A nanobody against a metallo-beta-lactamase domain protein

The target, a metallo-beta-lactamase domain-containing protein from Pirellulaceae (possibly one domain of it): MKTLEVHCLGTAGYHPNESRHTSCYFLPKSGVLLDAGTGIFRLPKLIETDHLDILLSHAHLDHVVGLTFLLDILHQRPVKEVCVWGQREKLAAIREHLFHESLFPVAIPVTWHAIDDQSTCDLHGTEMSWRPQEHPGGSVAYRLHTPRPESSASDPPAVLVYATDTLGEDDPESLRWMSGADLLMHECNFDNQNQKWAEKTGHCYLRKVLDIAGQTKPRRLLLTHINPIAELEIGDEGQSLDCPIEIATDGLSVAF

The starting nanobody: EVQLQESGGGLVQAGGSLRLSCAASGSISDYSFVGWYRQAPGKQREVVAVIKRSGVIQYVDSVKGRFTISRDNAKNTVYLQMNSLKPEDTAVYYCNVIGVLGGLYQEWGKGTLVTVSS

The site on the target comprised helical residues (Leu71, Asp72, Leu74, His75, Arg95), strand residues (Glu81, Val82, Thr111) and two loop stretches, Pro78 to Lys80 and Phe104 to Val110. Residues were numbered sequentially along each chain, not by an antibody scheme. All structures and all effects on binding were computed, and none was measured. Each step was compared with the template, meaning the best design up to that point.

Step 1. Aspartate in place of Val56 and valine in place of Gln58, both in CDR2 — predicted effect: strongly unfavorable for binding. In the starting design, Val56 had rested against the target's Pro78, Val79 and Lys80. Gln58 had lain along the target's Lys80 and Glu81 and hydrogen-bonded to the backbone of Pro109. The mutant could not be placed on the target with confidence, so there were no new contacts to read. A charge on a partly nonpolar surface and the loss of a hydrogen-bonding amide were both plausible costs, but they could not be separated. Neither mutation was kept.

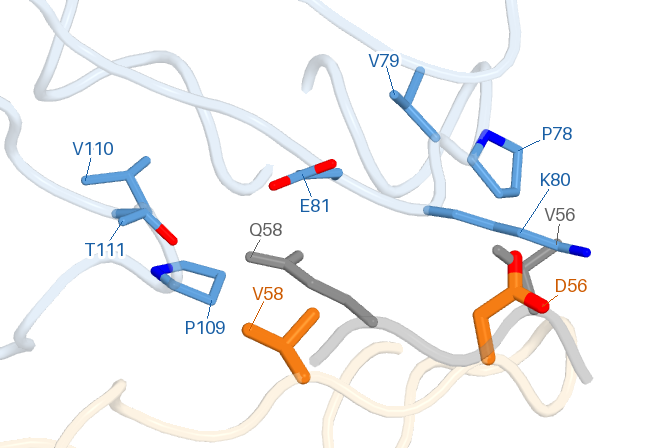
Aspartate in place of Val56 and valine in place of Gln58 near target Pro78 to Glu81 and Pro109 to Thr111, with old side chains gray, new ones orange and target residues blue. Throughout, dashed lines are the polar contacts of just the one model drawn; some don't hold up in repeat predictions, and the text doesn't count them.

Step 2. With glutamate in place of Ser54 in CDR2, predicted binding rose sharply. The serine had only grazed the target's Pro78, whereas the glutamate packed against it. Next door, the binder's Arg53 settled onto target His75 and hydrogen-bonded to its backbone, while the binder's Gln58 and Val60 drew away from target Glu81 and Thr111, respectively. The glutamate formed no salt bridge, so the gain may have come from its longer carbon chain and a small shift of the loop. This design became the template.

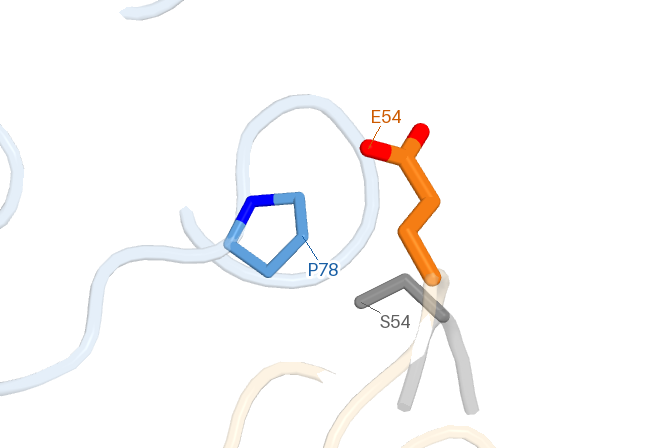
Glutamate in place of Ser54, beside target Pro78.

Step 3. Next came tyrosine in place of Lys52 in CDR2, with proline in place of Leu104 in CDR3. The pair helped predicted binding. The tyrosine kept the lysine's contact with target Pro78 and its hydrogen bond to the Val79 backbone, and also reached Leu74. The proline lay against target Phe104 and Val106, where the leucine had touched Leu71 and Phe104. Elsewhere, the binder's Val47 met target Pro109, and its Gln58 regained target Glu81 and bonded to the Val82 backbone. Both new rings suited their largely nonpolar surroundings, though neither could be credited alone. Both were carried into the template.

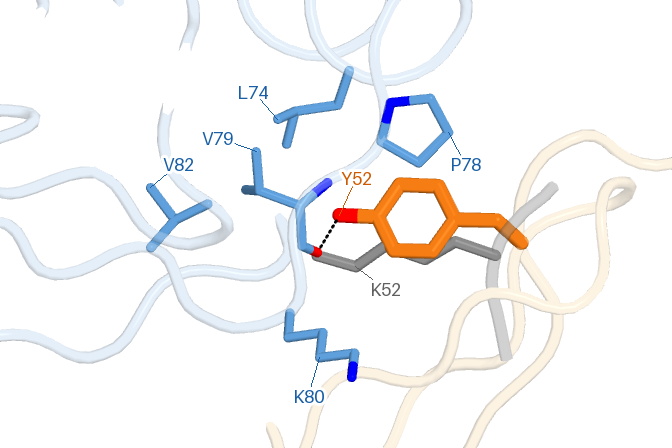
Tyrosine in place of Lys52, among target Leu74, Pro78, Val79, Lys80 and Val82.

Step 4. Aspartate in place of Glu54 and phenylalanine in place of Pro104 — predicted effect: unfavorable for binding. In this template Glu54 only brushed target His75 and Pro78, and the aspartate packed on Pro78. The binder's new phenylalanine kept the proline's partners, target Phe104 and Val106, and added Pro105. The contacts therefore did not explain the decline, and either mutation could have caused it. The template was unchanged.

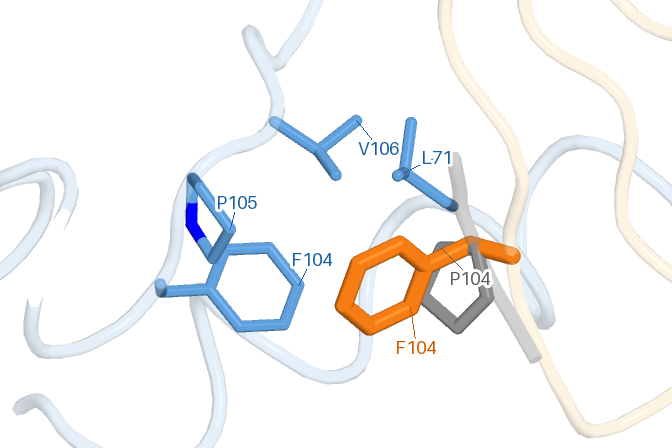
Phenylalanine in place of the binder's Pro104, near target Leu71, Phe104, Pro105 and Val106.

Step 5. With threonine in place of Ile57 in CDR2, predicted binding stayed about level. Both side chains made only glancing contact with target Lys80. The position seemed to lie at the margin of the interface, where a smaller, more polar residue mattered little. Ile57 was retained.

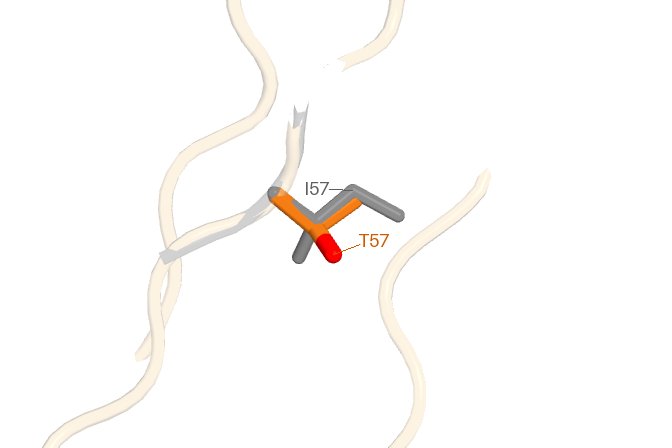
Threonine in place of Ile57, with no target residue near enough to be drawn.

Step 6. This step put serine in place of Phe33 in CDR1 and valine in place of Pro104. Together they badly hurt predicted binding. Phe33 had covered target Leu71, Leu74, His75 and Pro109, while the serine held no lasting contact. The valine kept target Val106 but lost Phe104. The binder's Tyr52 and Gln58 lost their hydrogen bonds to the target's Val79 and Val82 backbones, and its Ile98 left target Val106. A new backbone bond between binder Tyr59 and target Lys80 did not compensate. Removing a large ring from a hydrophobic patch was a likely cause, although the valine may have contributed. Both mutations were dropped.

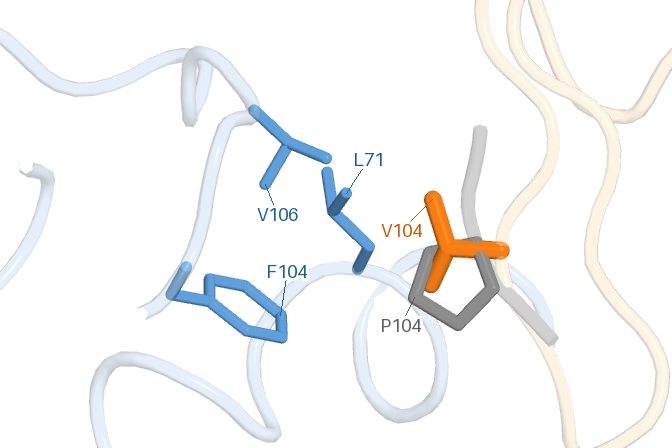
Valine in place of the binder's Pro104, near target Leu71, Phe104 and Val106.

Step 7. Lysine in place of Arg53 in CDR2 — predicted effect: roughly neutral for binding. In this template the arginine was only just in reach of target His75, and the lysine had no consistent contact at all. The exchange preserved the positive charge and apparently gave up little. Arg53 stayed.

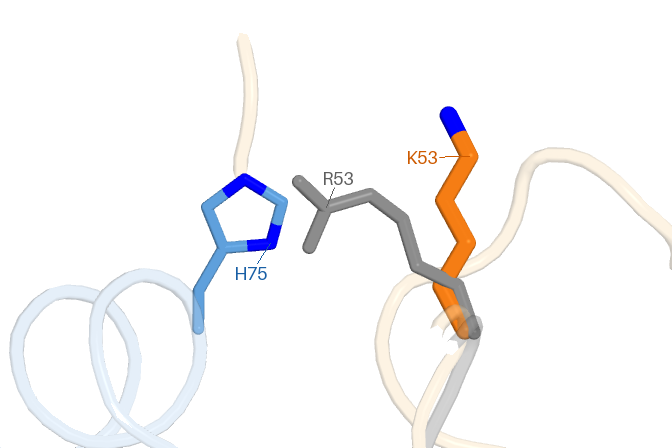
Lysine in place of Arg53, near target His75.

Step 8. With tyrosine in place of Val100 in CDR3, predicted binding fell. The valine had sat against Leu71 and His75 on the target helix. The tyrosine left both and lay against Asp72, and the binder's Ser32 also stopped packing on His75. The ring was probably too large for the space that the compact valine had filled. The mutation was not kept.

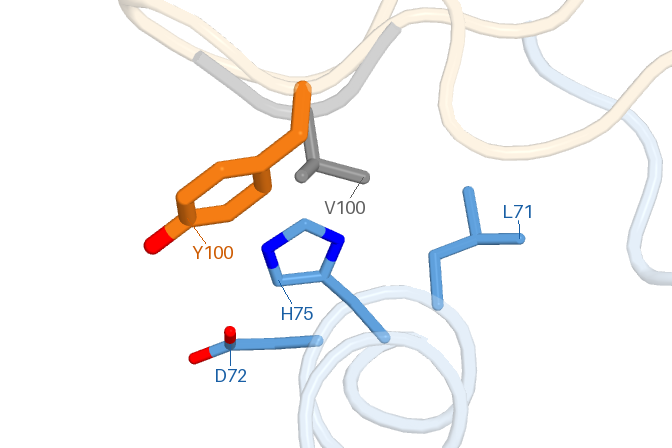
Tyrosine in place of Val100, near target Leu71, Asp72 and His75.

Step 9. Position 54 was revisited with leucine in place of Glu54, which left predicted binding essentially unchanged. The leucine packed on target Pro78, which the glutamate had only skimmed in this template. Meanwhile, binder Val47 lost target Pro109, and binder Tyr52 lost its bond to the target's Val79 backbone. Since an uncharged residue did about as well, the advantage over serine in step 2 probably owed more to size than to negative charge. Glu54 remained.

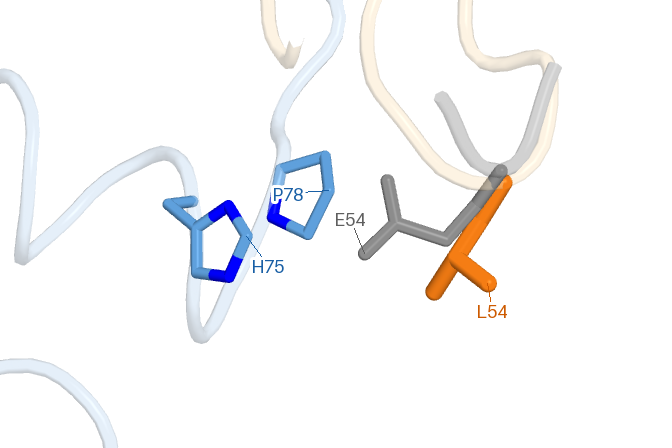
Leucine in place of Glu54, near target His75 and Pro78.

Step 10. Arginine in place of Ser32 in CDR1 — predicted effect: strongly unfavorable for binding. The serine had touched target His75 and hydrogen-bonded to it. The arginine did the same and added a bond to the His75 backbone, so the local contacts did not account for the loss. Farther off, binder Val47 parted from target Pro109, and binder Gln58 lost its bond to the target's Val82 backbone. Accommodating the long, charged side chain may have shifted the whole nanobody. The template stood.

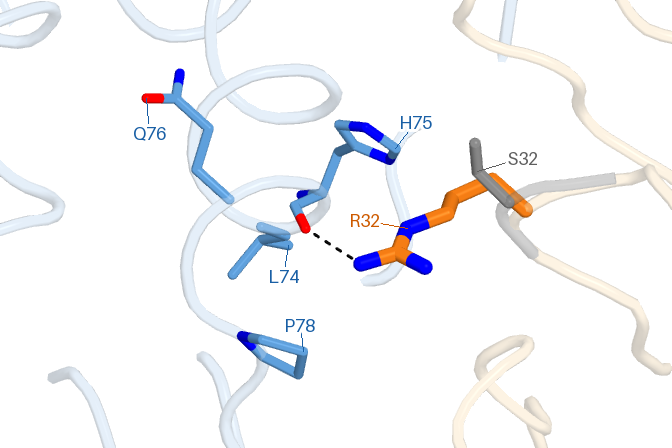
Arginine in place of Ser32, near target Leu74, His75, Gln76 and Pro78.

Step 11. With tryptophan in place of Gln106 in CDR3, predicted binding fell steeply. The glutamine had hydrogen-bonded to the backbone of target Pro105 and Ala107 while lying against Val106. The tryptophan packed on Pro105 and Val106 but made neither bond. The binder's Tyr37 picked up a bond to the target's Ala107 backbone, and its Tyr52 lost the one to Val79. This exposed stretch of backbone appeared to need an amide, which can both donate and accept hydrogen bonds, more than added bulk. Gln106 was retained.

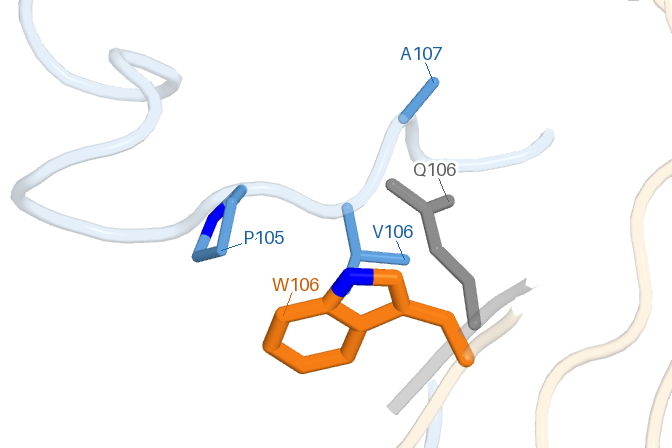
Tryptophan in place of the binder's Gln106, near target Pro105, Val106 and Ala107.

Step 12. The next mutation was alanine in place of Ser32. It made no real difference to predicted binding. The alanine still touched target His75 but had no hydroxyl to bond with it. Taken with step 10, this suggested that small size mattered more here than the hydrogen bond. Ser32 stayed in the template.

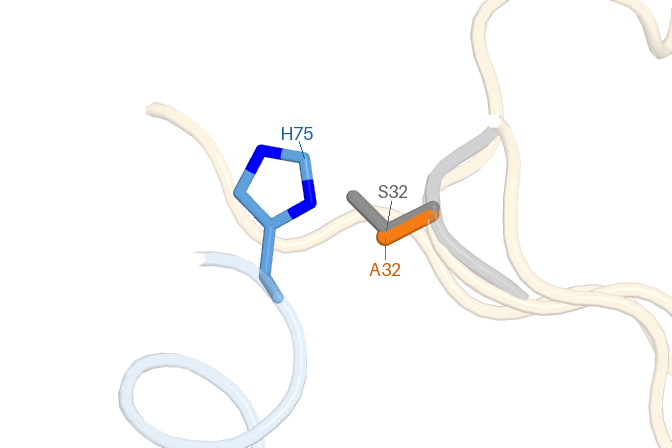
Alanine in place of Ser32, beside target His75.

Step 13. Aspartate in place of Gln58 — predicted effect: strongly unfavorable for binding. The glutamine had lain along target Lys80 and Glu81 and bonded to the backbone of Val82 and Pro109. The aspartate kept only the Lys80 contact, and binder Val47 came off target Pro109. Aspartate is shorter than glutamine and cannot donate a hydrogen bond to a backbone carbonyl, and its charge may also have been repelled by target Glu81. The mutation was discarded.

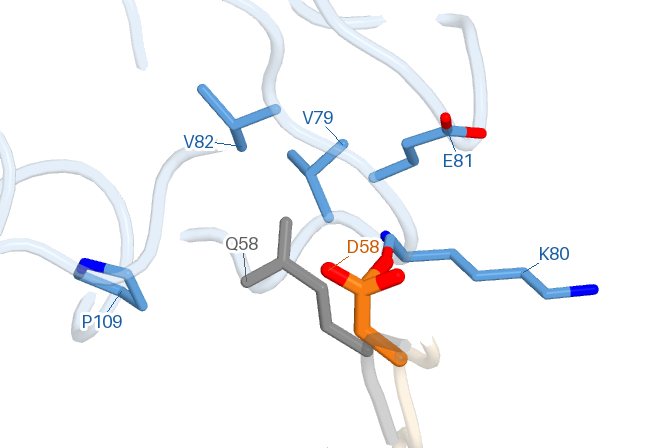
Aspartate in place of Gln58, near target Val79 to Val82 and Pro109.

Step 14. With arginine in place of Phe33, predicted binding dropped sharply. The phenylalanine had been seated among target Leu71, Leu74, His75 and Pro109, and with arginine no reliable arrangement of the complex emerged. This single mutation supported the reading of step 6: the patch seemed to need a large hydrophobic partner, and a long charged one did not serve. Phe33 was kept.

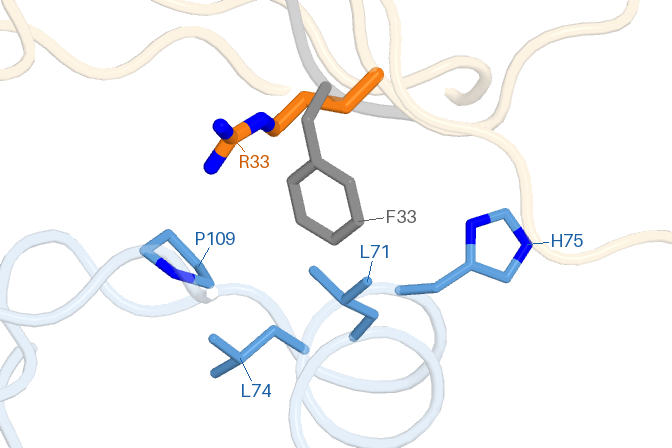
Arginine in place of Phe33, near target Leu71, Leu74, His75 and Pro109.

Step 15. This step tried valine in place of Ile57, and predicted binding hardly changed. Like isoleucine and threonine, valine scarcely reached target Lys80, again pointing to a peripheral position. The template was left as it was.

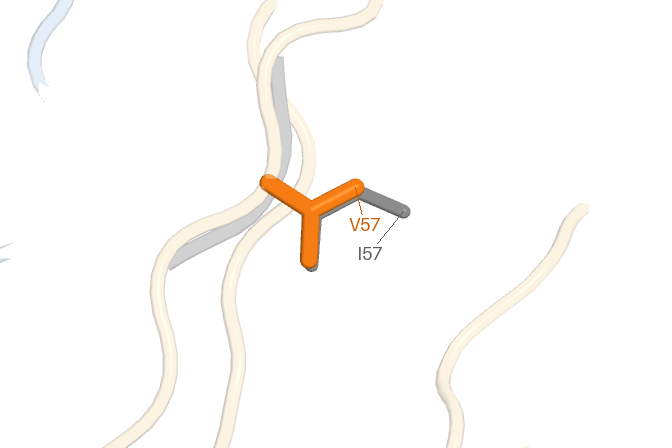
Valine in place of Ile57, with no target residue close enough to be shown.

Step 16. Leucine in place of Tyr52 — predicted effect: favorable for binding. The leucine kept the contact with target Pro78 but gave up Leu74 and the hydrogen bond to the Val79 backbone. The binder's Gln58 now bonded to that backbone and left target Glu81 and Val82, while binder Val47 lost target Pro109. The lost contacts made the gain hard to explain. Possibly the smaller nonpolar side chain fitted Pro78 more easily and let CDR2 resettle. This design became the template.

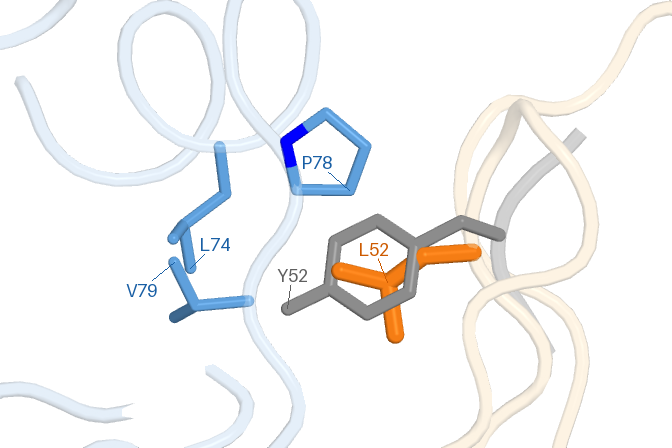
Leucine in place of Tyr52, near target Leu74, Pro78 and Val79.

Step 17. With arginine in place of Gln58, predicted binding fell. The glutamine had touched target Lys80 and bonded to the Val79 backbone. The arginine lay along Lys80 and Glu81 and bonded to Thr111, but the Val79 bond was gone, and binder Val56 also lost its packing on target Val79. As with aspartate, the replacement had given up bonding to the target backbone, which the new contacts apparently did not repay. Gln58 was retained.

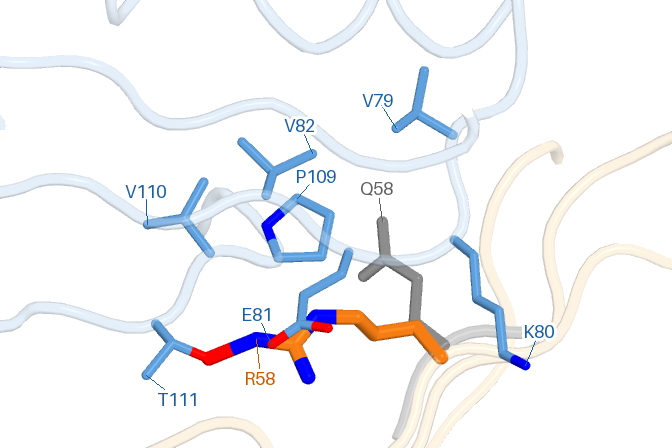
Arginine in place of Gln58, near target Val79 to Val82 and Pro109 to Thr111.

The best design overall was that of step 16, with leucine in place of Lys52, glutamate in place of Ser54 and proline in place of Leu104. Its interface was modelled with confidence, and its predicted binding was far better than that of the starting nanobody.

Its sequence: EVQLQESGGGLVQAGGSLRLSCAASGSISDYSFVGWYRQAPGKQREVVAVILREGVIQYVDSVKGRFTISRDNAKNTVYLQMNSLKPEDTAVYYCNVIGVLGGPYQEWGKGTLVTVSS

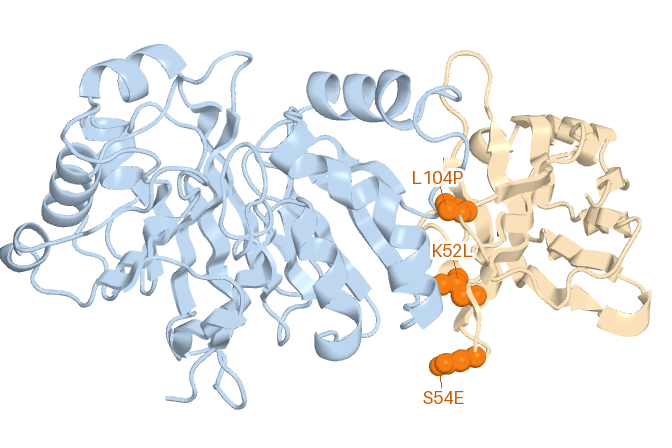
The whole final complex, with the target pale blue, the binder pale orange and the side chains that differ from the start as orange spheres.

The predictions favored a binder that covered the target's hydrophobic surface with well-sized side chains and hydrogen-bonded to its exposed loop backbone. They favored a large nonpolar residue, Phe33, against target Leu71, Leu74 and Pro109, and a compact one, Val100, against target Leu71 and His75. Binder position 32, beside that histidine, did best when small, as serine or alanine. Glutamine was preferred at binder positions 58 and 106, where it bonded to the target backbone at Val79 and at Pro105 and Ala107, respectively. Around target Pro78, the predictions favored leucine at binder position 52 and a residue larger than serine, glutamate or leucine, at 54. The binder's Val56 and Pro104 sat on largely nonpolar surfaces, but neither was changed alone, so their separate worth remained uncertain. Positions 53 and 57 tolerated the modest changes tried.

The predictions argued against bulk at binder positions 32, 100 and 106, against arginine at 33, and against either charge at 58. Added contacts did not by themselves signal a better design, particularly when they came at the cost of a hydrogen bond to the target's backbone.